# Shaping a minibinder against a bacterial response regulator domain

An arginine sits in a loop of the target, a bacterial response regulatory domain-containing protein, placing a positive charge among valine, proline and isoleucine side chains. That loop and the neighbouring helix and strands form the site for an 84-residue helical minibinder.

Target sequence: MAKKILVMDDDPTIVDYLVDLFKDNGYETCFAYNATEGFEALKNEKPDLITLDLDMPEVAGPLFYIRYTKIEEFKNIPVIVISGLHVPHRSIKKVVAALEKPIDREELLGIVRNTIGEGSSD

Starting binder: MRILTREELAEELLRIGKTSNSMKEIYYRMLALLPRAPKFLKAIVSLAIIQAEDPDEENPDASKEEREAFIEEYVRYVREAKEQ

The predicted pose of the binder on its target:
Amino acid sequence: MAKKILVMDDDPTIVDYLVDLFKDNGYETCFAYNATEGFEALKNEKPDLITLDLDMPEVAGPLFYIRYTKIEEFKNIPVIVISGLHVPHRSIKKVVAALEKPIDREELLGIVRNTIGEGSSD
Amino acid sequence: MRILTREELAEELLRIGKTSNSMKEIYYRMLALLPRAPKFLKAIVSLAIIQAEDPDEENPDASKEEREAFIEEYVRYVREAKEQ
Repeated sequence: MAKKILVMDDDPTIVDYLVDLFKDNGYETCFAYNATEGFEALKNEKPDLITLDLDMPEVAGPLFYIRYTKIEEFKNIPVIVISGLHVPHRSIKKVVAALEKPIDREELLGIVRNTIGEGSSD
Repeated sequence: MRILTREELAEELLRIGKTSNSMKEIYYRMLALLPRAPKFLKAIVSLAIIQAEDPDEENPDASKEEREAFIEEYVRYVREAKEQ
């Protein structure tokens, strides 16, 4: 079964770019523009990895992370955080990388492959 | 509640590191601080909040030295960030 990636960003241009990038590389995708939609996507789509925009309004990014990591069904889903600023990654549970915008697609795809494996190709 | 300057944010973070008794306390204090952060610095504070959170709580808590070092790293990022 193809691995599924949840793309979380309030900017639909970024969502479209990442969804197309992952689909072109053999991953299934779902997306959410906010934390509420993100939780619905978790329940309905059961993704294998999340990309989470830290630039979403207010505290939407941190609150989504905090809440999903307390739910037994979802707590082990790995997350890549994305930001408009360079922020060095430190190893913590579930946050596998922190990436700076504009997104380097080779770097992102490399991290995804290392985390959930290669995409499906047929 | 007014938005902090870059240096005011750095000073609030340092106070949180020095006066908190656990990573859990740091986490909640940074979460309360986030709405006061300048827009271009919110991502740095958000990442610090995410990295401070340990939902399992079975992991050993950081020492005082480790908590302060954690905060000082993010204070450095706050002070070095370029507004884009």

Nothing was tested in the laboratory, so all structures and effects on binding are predictions. Each candidate is built on the current lead, initially the starting binder, and compared with it.

## 1. Leu41Tyr, Ile50Arg and Tyr77Phe

What happens when Leu41Tyr and Ile50Arg in binder helix 3 join Tyr77Phe in helix 4?

Result: Computed binding goes down, and the starting binder remains the current lead. Originally, Ile50 rests against target Pro62 and Tyr65, Tyr77 meets target Val87 and Pro88, and Leu41 has no stable partner. A charge on a largely nonpolar patch may be costly, but the candidate cannot be placed reliably and no single substitution can be blamed.

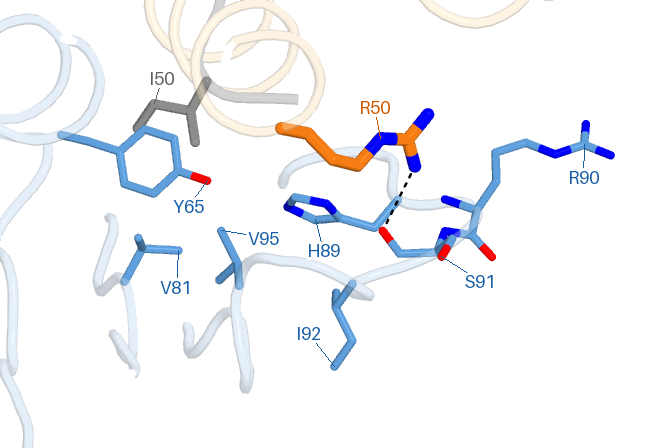
Ile50Arg, with the old side chain gray, the new one orange and target residues, including Tyr65, Val81 and Arg90, blue. Each close-up shows one of several predicted models, with close polar atoms joined by dashes; the text follows the consensus of the predictions, so the two can differ.

## 2. Asp54Asn

Does removing a charge from helix 3 with Asp54Asn matter?

Result: Computed binding is about the same, so the substitution is not kept. The aspartate only grazes target Lys93, and the asparagine finds no lasting partner.

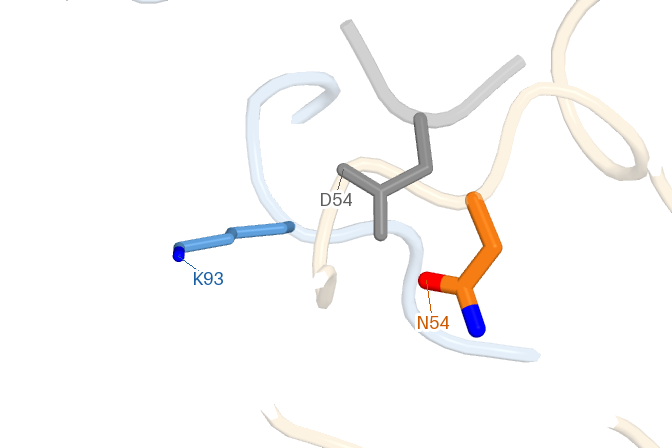
Asp54Asn beside target Lys93.

## 3. Leu31Phe, Ile44Leu and Ile49Leu

How do Leu31Phe in helix 2 and Ile44Leu and Ile49Leu in helix 3 fare together?

Result: Predicted binding holds level, and the current lead stays. Phe31 and Leu49 firm up faint contacts with target Leu63 and Ile66, respectively, while residue 44 shifts from target Leu85 to Pro88. These nonpolar exchanges seem to rearrange the interface without net benefit.

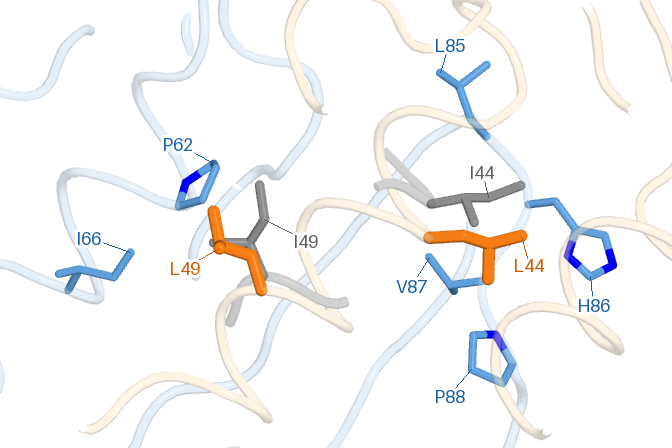
Ile44Leu and Ile49Leu with target Pro62, Ile66, Leu85 and Pro88.

## 4. Leu47Phe, Asp54Asn and Pro55Glu

What follows from combining Leu47Phe, Asp54Asn and Pro55Glu in helix 3?

Result: Computed binding goes up, and all three enter the current lead. Phe47 keeps the leucine's contacts with target Leu54 and Val87 and also reaches Val81, Pro88, His89 and Ala98. Binder Asn54 now meets target Ile92, and Glu55 replaces a marginally engaged proline with a salt bridge to target Arg90. The ring plausibly fills a hydrophobic hollow, although this candidate cannot separate the contributions.

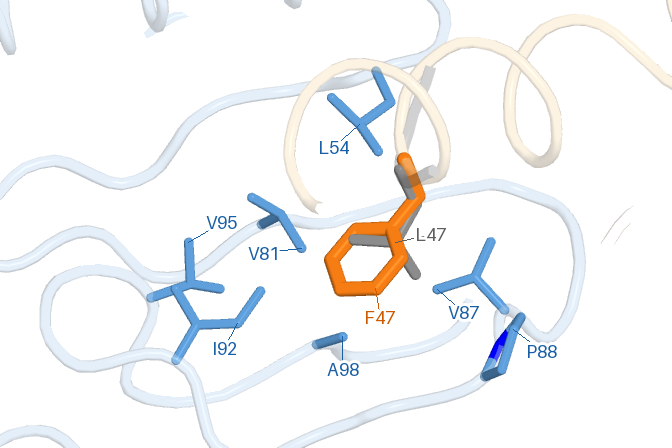
Leu47Phe among target Leu54, Val81, Val87, Pro88 and Ala98.

## 5. Tyr74Trp

What does a larger ring in helix 4, Tyr74Trp, do?

Result: It is predicted to improve binding and is carried forward. Tyrosine lies against target Pro88, whereas tryptophan spans both Pro88 and Arg90. Its broad face probably suits the proline ring and the long arginine side chain.

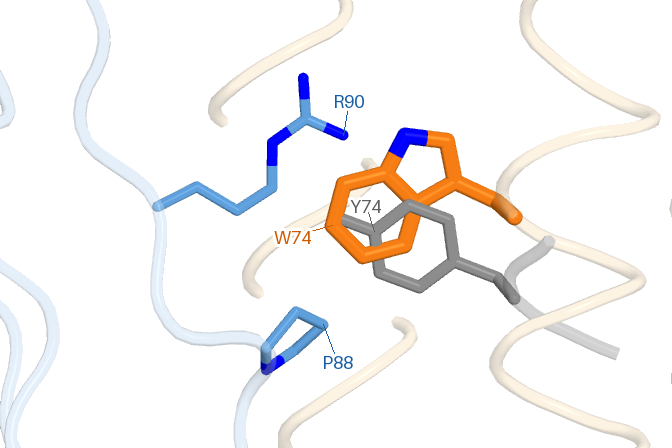
Tyr74Trp with target Pro88 and Arg90.

## 6. Glu57Met

How does exchanging charge for a nonpolar chain, Glu57Met in helix 3, affect the design?

Result: Computed binding goes down sharply, so Glu57 stays. The glutamate forms a salt bridge with target Lys94, which methionine merely brushes. Losing that pairing may contribute, as may the loss of binder Tyr28's contact with target Ile66.

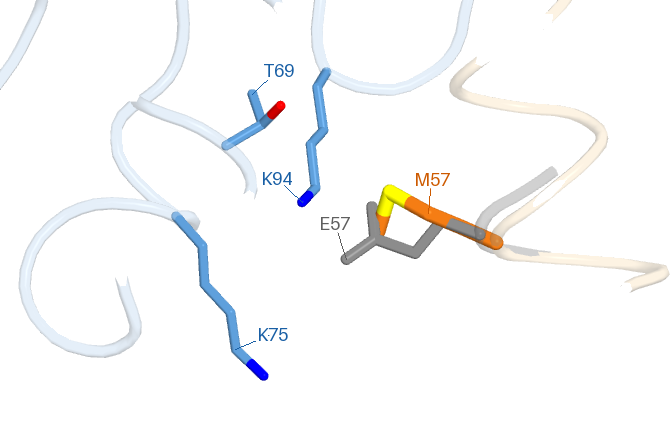
Glu57Met with target Thr69, Lys75 and Lys94.

## 7. Glu58Tyr

What about Glu58Tyr, at the next binder position?

Result: The substitution is predicted to impair binding and is dropped. Both side chains touch target Lys93, so that contact does not explain the difference. A negative charge may simply be better suited to this lysine-bearing loop.

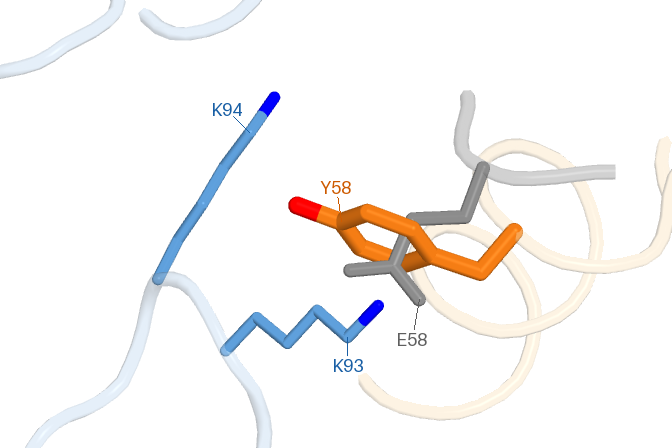
Binder Glu58Tyr near target Lys93 and Lys94.

## 8. Leu31Arg

What is the effect of placing a positive charge in helix 2 with Leu31Arg?

Result: Computed binding goes down by a large margin, and Leu31 is retained. Leucine sits against target Val59 and Pro62, which offer nothing to offset a charge. That mismatch is a likely cause, though the arginine variant has no dependable modelled position.

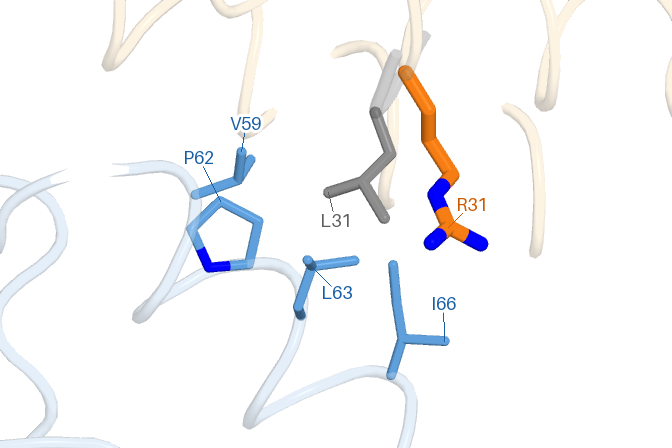
Leu31Arg with target Val59, Pro62, Leu63 and Ile66.

## 9. Gln51Asp

Does a shorter, acidic side chain in helix 3, Gln51Asp, make a difference?

Result: Predicted binding hardly moves, and Gln51 remains. Aspartate preserves the contact with target Ile92 and adds a salt bridge to target Arg90. The cost of stripping water from the charges may cancel their attraction.

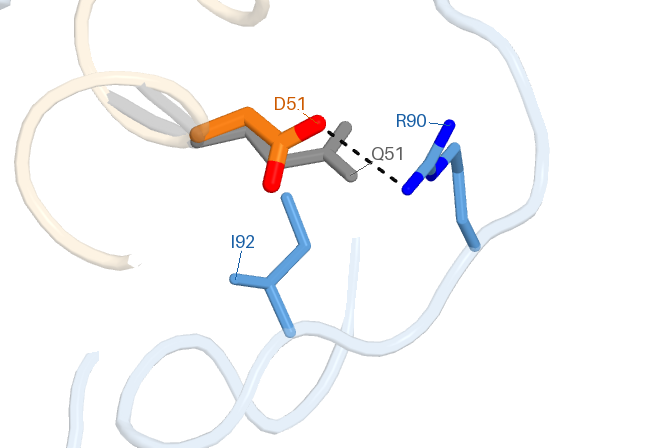
Gln51Asp with target Arg90 and Ile92.

## 10. Pro35Glu

How does the design respond to Pro35Glu in helix 2?

Result: Computed binding goes down, leaving the current lead in place. Proline leans on target Val59, while glutamate gives up that contact and lies near the target's own Glu58. Repulsion between the two acids is a reasonable explanation.

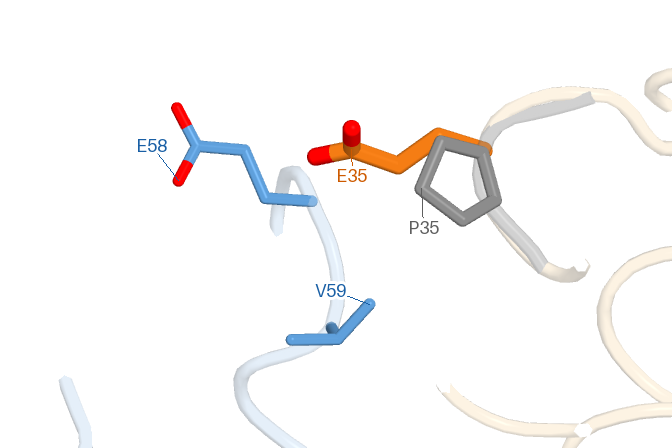
Pro35Glu beside target Glu58 and Val59.

## 11. Glu53Val, Glu57Met and Tyr77Lys

What do Glu53Val and Glu57Met in helix 3 do alongside Tyr77Lys in helix 4?

Result: Computed binding is roughly unchanged, and the set is not adopted. Val53 stays against target Tyr65 and Ile66 but loses the glutamate's polar links to target Thr69 and Lys70. Residue 57 trades target Lys94 for Thr69, and Lys77 still reaches target Pro88. Because Glu57Met alone is so costly, its companions appear to compensate.

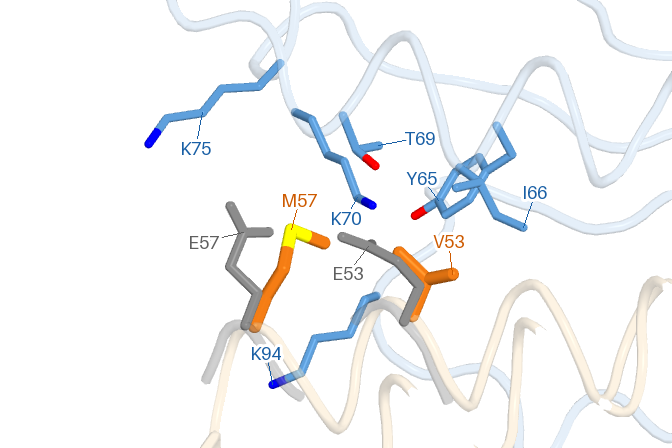
Glu53Val and Glu57Met with target Tyr65, Ile66, Thr69, Lys70 and Lys94.

## 12. Leu31Val

What happens with Leu31Val, a smaller but still nonpolar choice in helix 2?

Result: It is predicted to impair binding severely and is discarded. Leucine's firm contacts with target Val59 and Pro62 give way to glancing ones with Val59, Leu63 and Ile66. This position apparently needs reach as well as hydrophobicity, and valine is also less comfortable in helices.

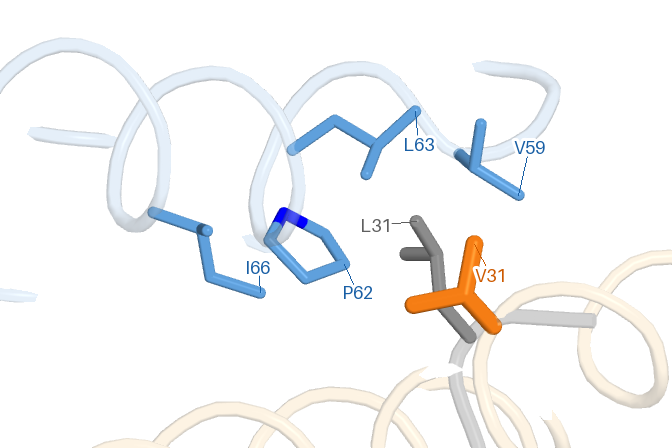
Leu31Val with target Val59, Pro62, Leu63 and Ile66.

## 13. Pro35Ile

How does a branched hydrocarbon in helix 2, Pro35Ile, compare?

Result: No clear change in binding is predicted, so Pro35 stays. Isoleucine only skims target Glu58 and Val59. Loosening the proline's contact with Val59 thus seems cheap, which supports charge as the problem with Pro35Glu.

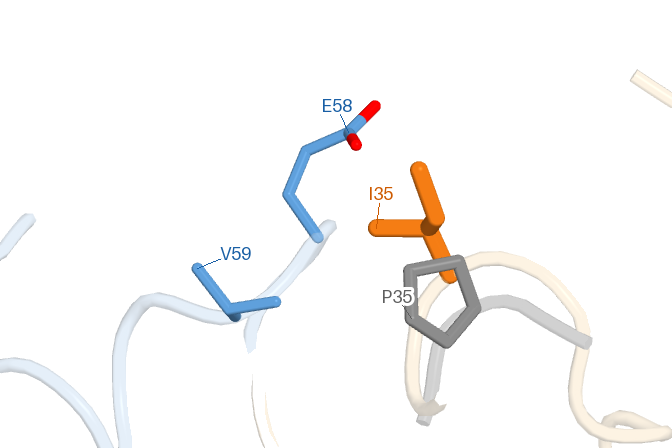
Pro35Ile beside target Glu58 and Val59.

## 14. Glu58His

What does Glu58His do in binder helix 3?

Result: Computed binding goes down, and the glutamate is kept. Histidine loses the contact with target Lys93 and finds no steady replacement. Like tyrosine, it removes a negative charge, again suggesting that an acid suits this position.

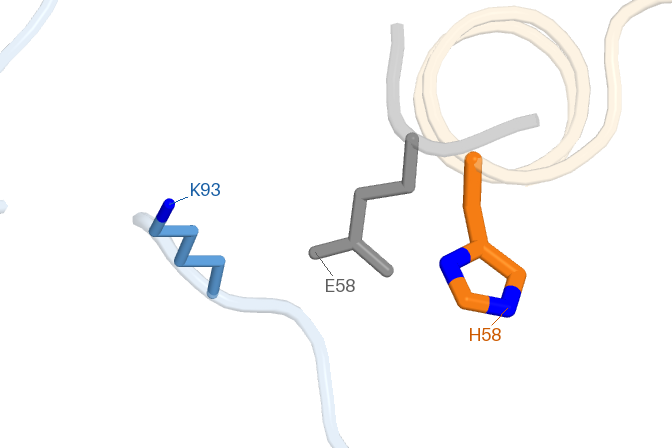
Binder Glu58His near target Lys93.

## 15. Phe47Val

What follows when Phe47Val exchanges a ring in helix 3 for a small branched group?

Result: This is predicted to impair binding, so Phe47 remains. In the current lead the ring touches target Val81, Arg90, Val95 and Ala98, whereas valine reaches only Val87. The smaller side chain probably leaves the hollow underfilled.

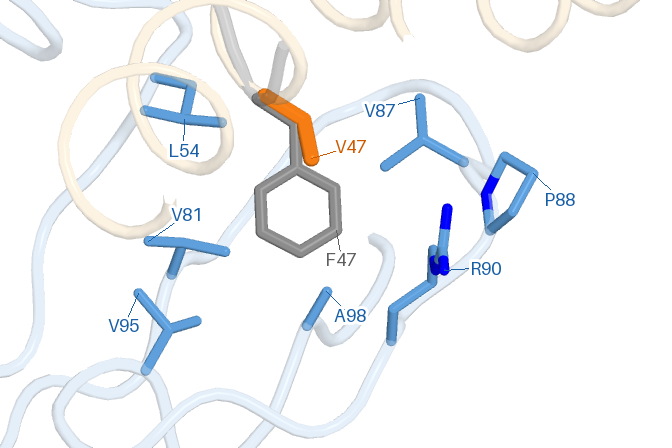
Phe47Val among target Val81, Val87, Arg90, Val95 and Ala98.

## 16. Glu53Val

How does Glu53Val in helix 3 behave on its own?

Result: Computed binding goes up, and this candidate becomes the current lead. Valine keeps the contacts with target Tyr65 and Ile66 while giving up a hydrogen bond to target Thr69 and a salt bridge to target Lys70. Binder Asn54 also settles against target Tyr65 and hydrogen-bonds to it. A compact nonpolar group may suit this surface well enough to outweigh the lost polar links.

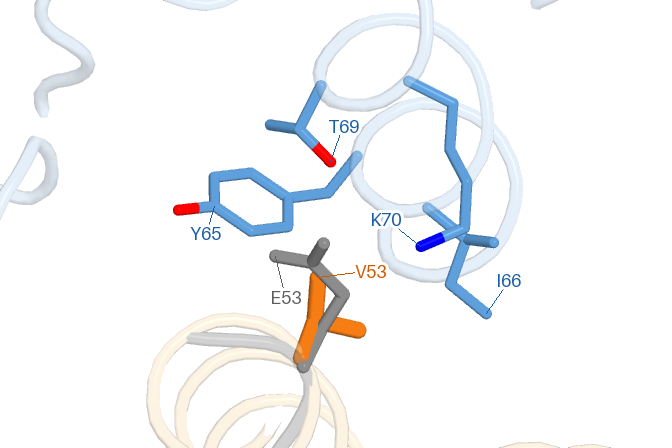
Glu53Val with target Tyr65, Ile66, Thr69 and Lys70.

## 17. Tyr77Leu

Does replacing a ring in helix 4 through Tyr77Leu matter?

Result: Computed binding stays about level, and Tyr77 is retained. Leucine maintains contact with target Pro88 but not Arg90, and binder Glu73 loses its salt bridge to that arginine. Neither interaction appears essential here.

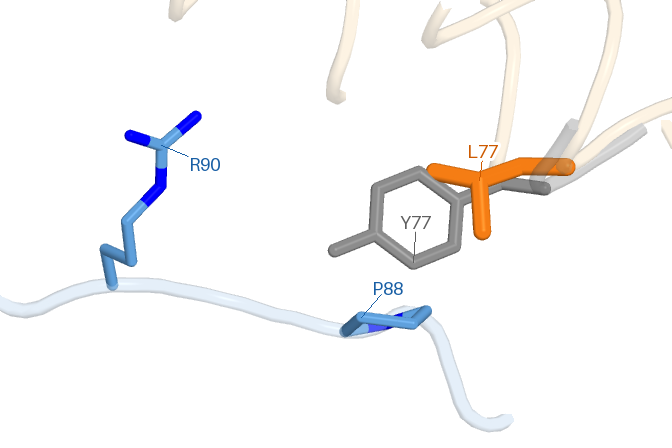
Tyr77Leu with target Pro88 and Arg90.

## What this target wants from a binder

Candidate 16 is the best overall, with predicted binding far above that of the starting binder. It carries Leu47Phe, Glu53Val, Asp54Asn, Pro55Glu and Tyr74Trp.

Final binder: MRILTREELAEELLRIGKTSNSMKEIYYRMLALLPRAPKFLKAIVSFAIIQAVNEDEENPDASKEEREAFIEEWVRYVREAKEQ

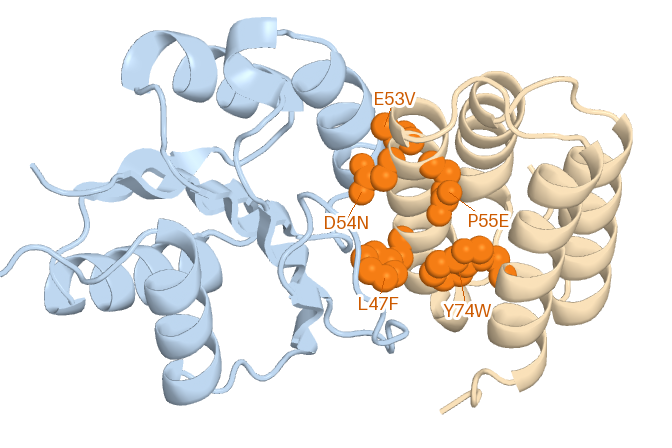
The final complex, with the target pale blue, the binder pale orange and side chains that differ from the start as orange spheres.

The predictions favor nonpolar side chains of suitable size at the heart of the interface. Binder position 47 does best with an aromatic ring against target Val81, Pro88, Val95 and Ala98. Position 31 needs the reach of leucine to cover target Val59, Pro62, Leu63 and Ile66. Valine is preferred to glutamate at 53, beside target Tyr65 and Ile66, and tryptophan to tyrosine at 74, against target Pro88.

Around this core, they favor glutamates at binder positions 57 and 58, near target Lys94 and Lys93. Binder Asn54 hydrogen-bonds to target Tyr65 and the backbone of Lys93, though neither Asp54Asn nor Pro55Glu is shown to help alone. Binder positions 51 and 77 appear more tolerant.

The predictions argue against shrinking binder residues 31 or 47, putting a charge at 31 or possibly 50, and placing an acid at 35 beside target Glu58. Salt bridges need judging individually, since adding one can leave computed binding unchanged and removing one can accompany either a loss or a gain.